The binder covered a mixed surface on its target, a DUF4174 domain-containing protein: a helical stretch carrying both charged and hydrophobic side chains, the loop leading into it, and a neighbouring strand. The binder was a nanobody (VHH), numbered here sequentially along the chain and not by an antibody scheme.

Target sequence: MKKIALILLTALSISANAQTKQSNMKEQKNYTIMLLMNATAKWLSLNRAERSAFFEKEVIPIFSKVGENTKINLYDSEYFHSSVSDFMIINTTHLDEYELIIELLRDTKIYGAPYFDIKDIIIGQENLFESFNEKFKSFN

Starting nanobody: QLQLVESGGGLVQAGGSMRLSCAASGSIDGYSIGWHRQAPGKQRELVAAILDDSTYYDDSVKGRFTISRDNTKNTVYLQMNSLKVEDTAVYYCARSRYYELQKRYWGQGTQVTVSS

This is the structural model for those sequences.
């Protein structure tokens, strides 16, 4: 009986600690979103100044609507991948800012022409393995 | 730190011509150089851009404005012909590269006033 009660109390303590760390991790952890894209023939038919002007007029204002909680980087990958010409990395602590970006981009020629085909979206959290190790240490 | 200096603005009668210059303190090679304008009570708008040998023009200025560059002087020009009163604005040049979205550089602006 005493050993069973100790095991149950230990299990409850571990579960409560795991929920607390998981909740804190969701509230304060950075999400990394990778948006994999492939340029369409419509995009490739634009000259370089026209492509730059499109970004200046239609895309940059959308990126400017998110604050300091979200960082966006664009990468060129056509030399390195046969079906992903570009990808975007969005780092955010606020998934609603990511959702806003996508909602607004859908109204542009990115999606509408389209200028790019969205090949995949990958979402991850930084350092989940290290957070698990911290939970493991608290398992006593 | 990159500096952009606009010059050539002023007062001109409708139908006239004016040439703006944007002198950069560093290389313009491989960057998009754009001319933007902001009329009173309106938002700033891109009117012309040049990236290497490629050009872009807003529909409101096509056929009237010509953007060009001189890489030996790190200078971009906007030749404005057949000017209209609605072309009245402060004109700004900007240097950007879309892979470096956070490193856009702006000049101080030059006033263009077109009188009827």

At the start, CDR2 lay against target N47, R48, A49 and E50, while binder L46, Y56 and D58 gathered around target K57. CDR3 reached further along the helix to target E56, I60 and F63, and across to L74 on the strand. All structures and outcomes described here come from computed predictions, and none was measured.

## Variant 1: T55R

If T55R were tested, it should come out about level with the starting design. This CDR2 residue hydrogen-bonded to target N47 through its backbone, and arginine kept that bond, which probably explains why the side chain mattered little. The pose shifted, bringing binder L101 against target F55 and breaking the hydrogen bond from binder S96 to target E56. The change was not kept.

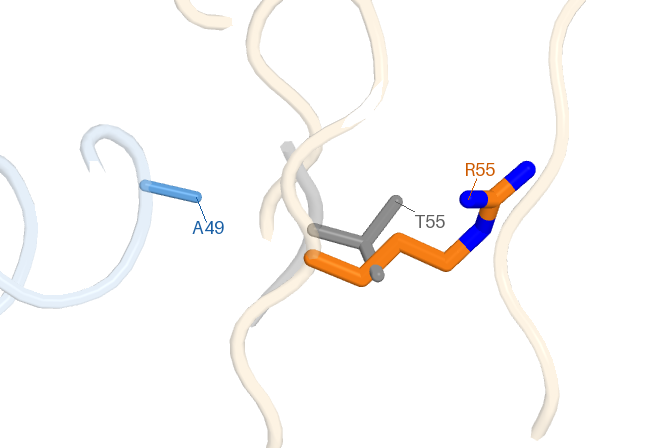
T55R near target A49, with the old side chain in gray, the new one in orange and the target in blue. Only one of the repeated predictions is pictured each time, with dashes for its possible hydrogen bonds; some don't hold up in repeat predictions, and the text doesn't count them.

## Variant 2: D52G

Variant D52G gave roughly the same predicted affinity as the start. Glycine removed a CDR2 salt bridge to target R48, but the binder resettled with its Y99 against target Y75 and its L101 against target F55. The new packing may have offset the loss, or the bridge may have been worth little. D52 stayed.

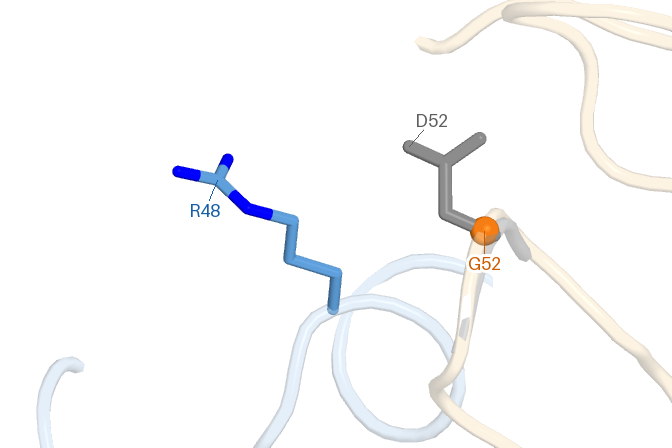
D52G beside target R48.

## Variant 3: S96T+Q102R+R104I

In this binder, S96T+Q102R+R104I was predicted to leave binding about the same. Within CDR3, T96 rested against target E56 where serine had made a hydrogen bond, and R102 grazed target I60 where glutamine had lacked a steady partner. I104 exchanged the salt bridge with target E56 for packing on I60. In the shifted pose, binder Y99 hydrogen-bonded to target D86 and binder L101 met target F55. The set was dropped, although a level result can hide changes that pull in opposite directions.

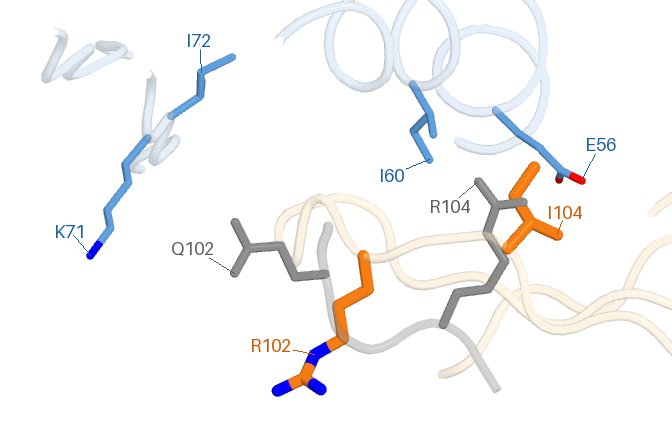
Q102R and R104I with target E56, I60, K71 and I72.

## Variant 4: R104Y

Put to the test, R104Y should finish level with the starting design. Tyrosine still lay against target E56 but replaced the salt bridge with a hydrogen bond, and binder S96 lost its own bond to that glutamate. A positive charge at position 104 therefore seemed dispensable. The start remained the best design so far.

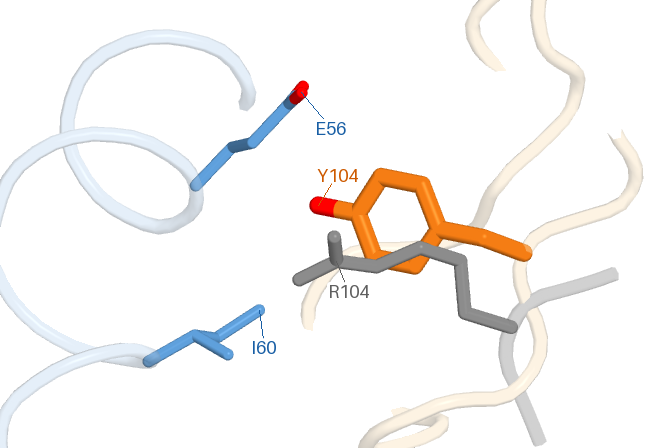
R104Y with target E56 and I60.

## Variant 5: L51G+Q102R+R104A

Variant L51G+Q102R+R104A brought a large loss in predicted affinity and was discarded. Binder L51 had packed against target R48 and A49, binder R104 had paired with target E56, and Q102 had held no steady contact. The variant could not be placed reliably on the target, so its contacts were unknown. Trimming two large side chains in separate loops plausibly removed too much surface, but no single change could be blamed.

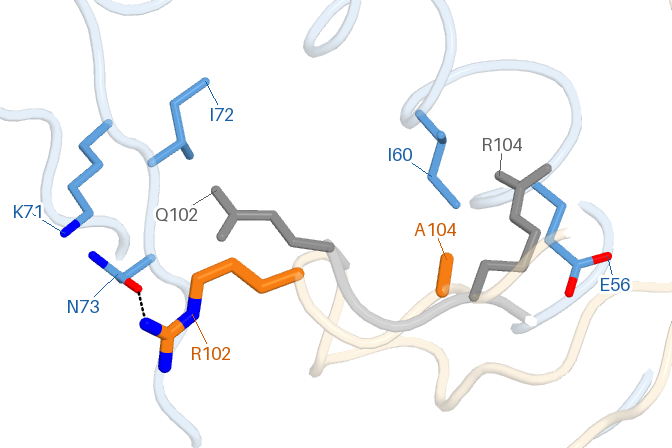
Q102R and R104A with target E56, I60, K71, I72 and N73.

## Variant 6: R104I

In this binder, R104I alone was predicted to boost binding, and it became the best design so far. Isoleucine gave up the salt bridge but lay against both target E56 and I60, a suitable neighbour for a branched hydrocarbon. The pose shifted, adding packing between binder H36 and target E56, binder Y98 and target L74, and binder L101 and target F55. The gain may have come from this broader fit. Since R104I had brought no gain alongside S96T+Q102R, that pair apparently cancelled its benefit.

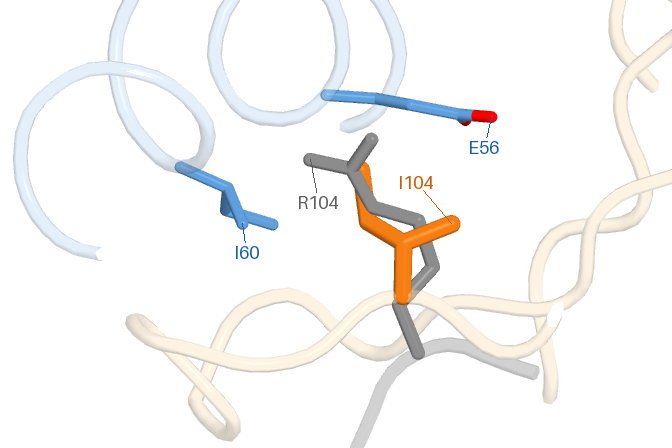
R104I with target E56 and I60, the old binder laid onto the new pose.

## Variant 7: K103M

If K103M were tested, it should come out behind the best design so far. Lysine at this CDR3 position only brushed target I60, and methionine made no lasting contact. Nearby, binder L101 lost target N73, and binder Q102 lost a hydrogen bond to the backbone of target F63. Lysine, which was retained, may have helped to position its neighbours.

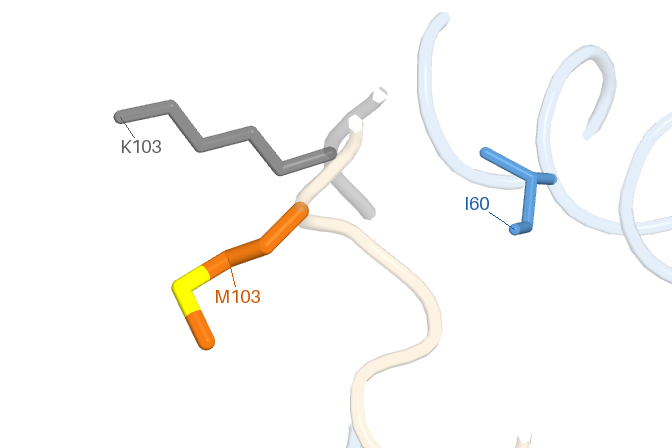
K103M near target I60.

## Variant 8: I33M

Variant I33M left predicted affinity about where it was. Neither isoleucine nor methionine at this CDR1 position touched the target consistently. Exchanging one hydrophobic residue for another away from the contact surface seemed to offer nothing, and I33 stayed.

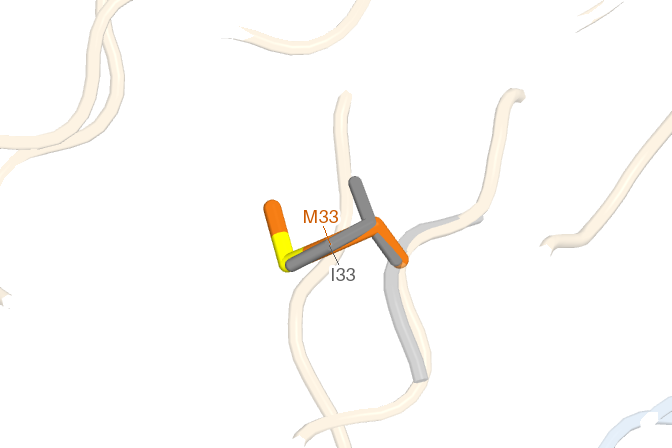
I33M, with no target residue close enough to be drawn.

## Variant 9: S54V

In this binder, S54V was predicted to reduce binding sharply, and it was rejected. Valine in CDR2 touched target N47 and A49 just as serine had, and the only contact lost was between binder L101 and target N73. The contacts did not explain so large a drop. One possibility is that a branched, nonpolar side chain fitted poorly where a small polar one had sat at the start of the target helix.

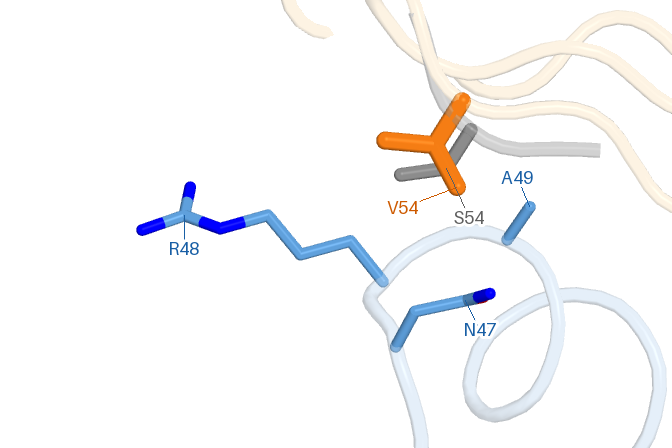
S54V with target N47, R48 and A49.

## Variant 10: Y98F

In a test, Y98F should fall behind the best design so far. Phenylalanine in CDR3 kept tyrosine's packing against target W43, F55 and L74, but binder L101 came away from target I72 and N73. Only a hydroxyl had been removed, so that polar group may have influenced how the ring and its loop sat. The change was not carried forward.

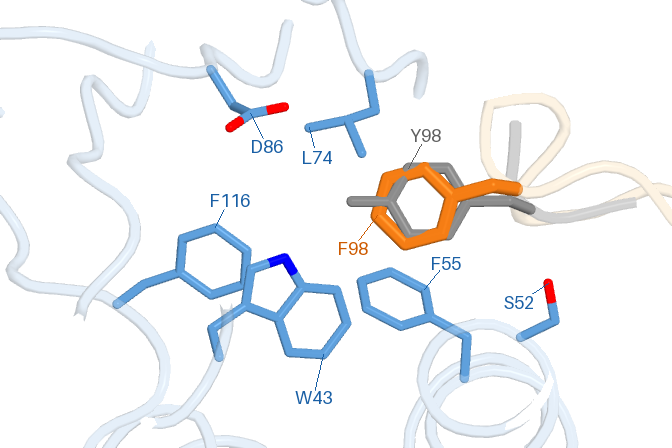
Y98F among target W43, S52, F55, L74, D86 and F116.

## Variant 11: L51Y+S54Y+I104P

Variant L51Y+S54Y+I104P showed a large loss in predicted affinity and was set aside. Y51 kept leucine's contacts with target R48 and A49, while Y54 touched target N47 and R48 instead of N47 and A49. P104 held on to target E56 but lost I60. Binder Y98 gained target S52, yet binder Q102 lost its packing on target F63 and its hydrogen bonds to the backbone of F63 and T70. Proline may have distorted CDR3, or the tyrosines may have crowded CDR2; the effects could not be separated.

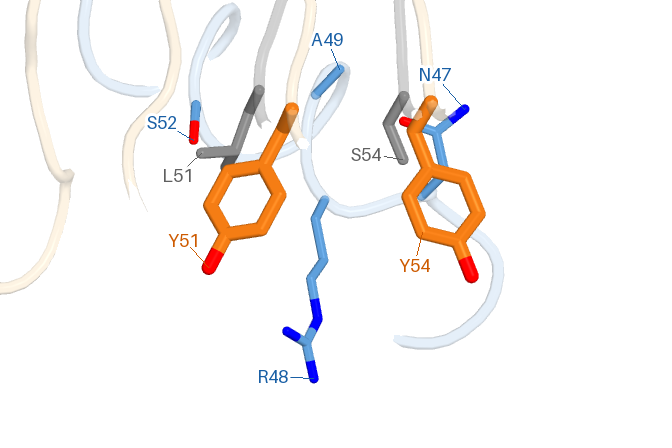
S54Y and L51Y with target N47, R48, A49 and S52.

## Variant 12: S32G

In this binder, S32G was expected to weaken binding greatly. Serine in CDR1 had made only glancing contact with target S52 and E56, but with glycine no dependable model of the complex emerged. Such light contacts hardly accounted for the result. Glycine allows extra backbone freedom, so it may have loosened the loop. S32 was retained.

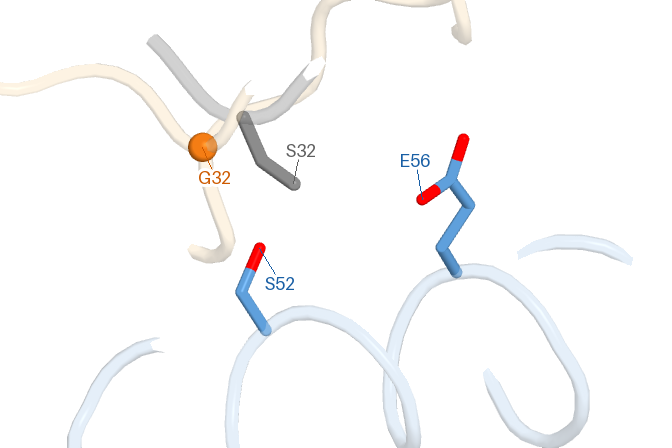
S32G with target S52 and E56.

## Variant 13: L101G

If L101G were tested, it should trail the best design so far. This CDR3 leucine had lain between the helix and the strand, touching target F55, F63, I72, N73 and L74. Glycine merely skimmed target I60, F63 and L74. The loss most likely came from leaving a largely hydrophobic patch uncovered, and leucine stayed.

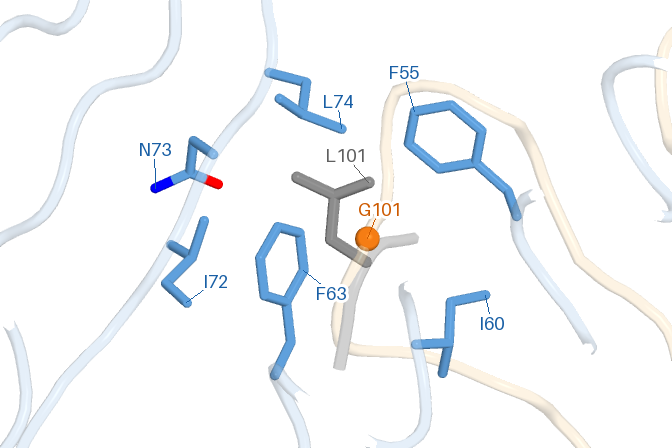
L101G with target F55, I60, F63, I72, N73 and L74.

## Variant 14: Y98I

Variant Y98I roughly matched the best design so far in predicted affinity. Isoleucine kept target W43 and F55 and exchanged L74 for R51 and S52. Binder Y99 gained packing on target Y75 and a hydrogen bond to target D86, while binder L101 lost target I72 and N73. An aromatic ring at position 98 thus appeared unnecessary, perhaps because the new contacts compensated. The change was not adopted.

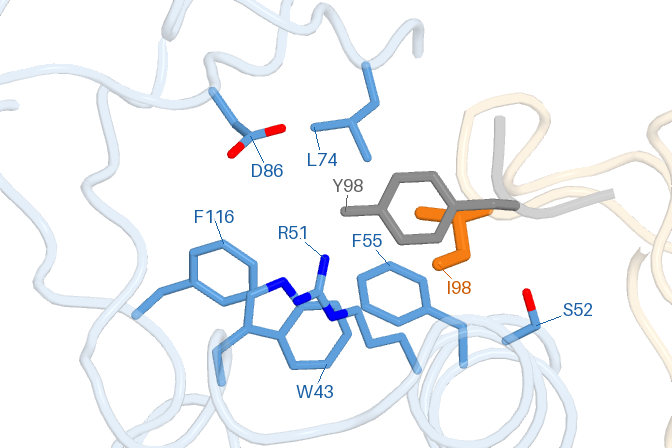
Y98I among target W43, R51, S52, F55, L74, D86 and F116.

## Variant 15: Y98K

In this binder, Y98K was predicted to strengthen binding, and it joined R104I in the best design so far. Lysine let go of target W43 and F55, stayed against L74, and formed salt bridges with target D76 and D86. Its build probably suited the site, with a hydrocarbon stem to lie along the leucine and a charged tip to reach the aspartates. In CDR2, binder S54 switched from packing on target A49 to hydrogen-bonding with its backbone.

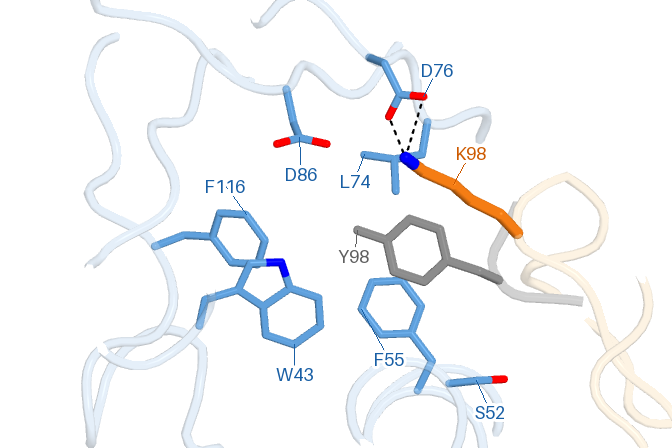
Y98K among target W43, S52, F55, L74, D76, D86 and F116.

## Variant 16: D29S+S96T+Y99G

If D29S+S96T+Y99G were tested, it should come out ahead of the best design so far, and all three changes were kept. Position 29 in CDR1 had no steady contact before or after. T96 extended serine's packing on target E56 to I60 as well, G99 gave up tyrosine's faint touch on target L74 and D76, and framework L46 gained contact with target E56. Threonine's extra methyl, a more flexible CDR3 or the removal of a negative charge could each have helped, but none was tried alone.

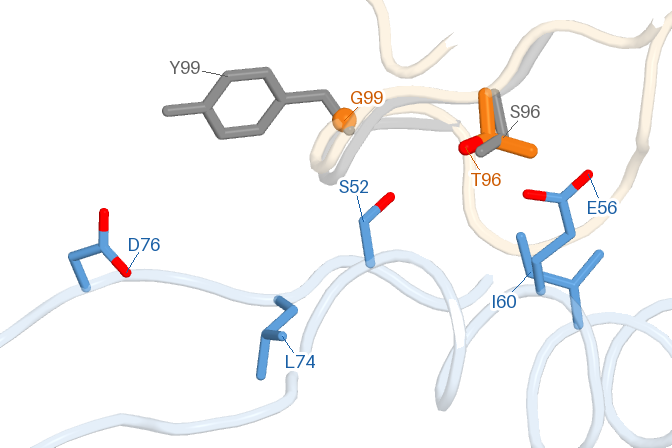
S96T and Y99G with target S52, E56, I60, L74 and D76.

## The final design and what the target wants

The best design overall carried D29S+S96T+Y98K+Y99G+R104I. It was predicted to bind far better than the start, and its interface was modelled with confidence.

Final nanobody: QLQLVESGGGLVQAGGSMRLSCAASGSISGYSIGWHRQAPGKQRELVAAILDDSTYYDDSVKGRFTISRDNTKNTVYLQMNSLKVEDTAVYYCARTRKGELQKIYWGQGTQVTVSS

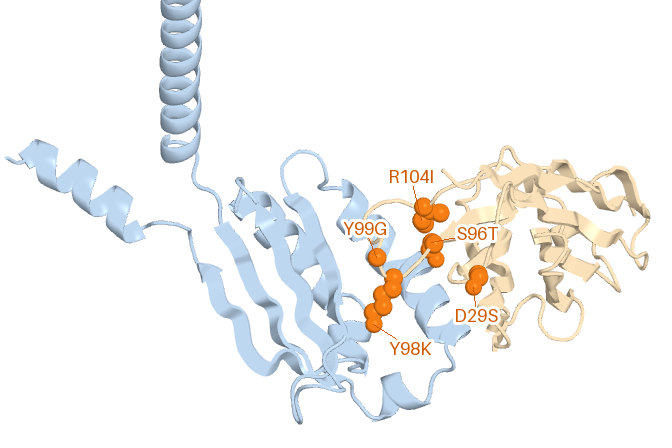
The whole final complex, with the target in pale blue, the binder in pale orange and the side chains that differ from the start as orange spheres.

The predictions favored a CDR3 that combined hydrophobic packing with a well-placed charge. That meant isoleucine at 104 against target E56 and I60, leucine at 101 against target F55, F63 and L74, and lysine at 98 reaching target D76 and D86. Glutamine at 102 supplied hydrogen bonds to the backbone of target F63, V66, T70 and I72. Threonine at 96 also covered target E56 and I60, although it was favored only as part of a group.

Toward the start of the helix, the predictions favored small polar side chains: serine at 32 bonded to target S52, and serine at 54 to the backbone of target A49. Binder L51 covered target R48 and A49, and the backbone of T55 held target N47. Binder Y56 and framework H36 and L46 completed the contact along the helix, though they were never varied.

The predictions argued against glycine at 32 or 101, valine at 54, phenylalanine at 98 and methionine at 103. They also disfavored the combinations that trimmed 51 and 104 together or paired bulky CDR2 tyrosines with proline at 104. Salt bridges had to be judged by their location: those to target R48 and E56 could be given up without predicted cost, whereas reaching the two aspartates on the target's strands came with a predicted gain.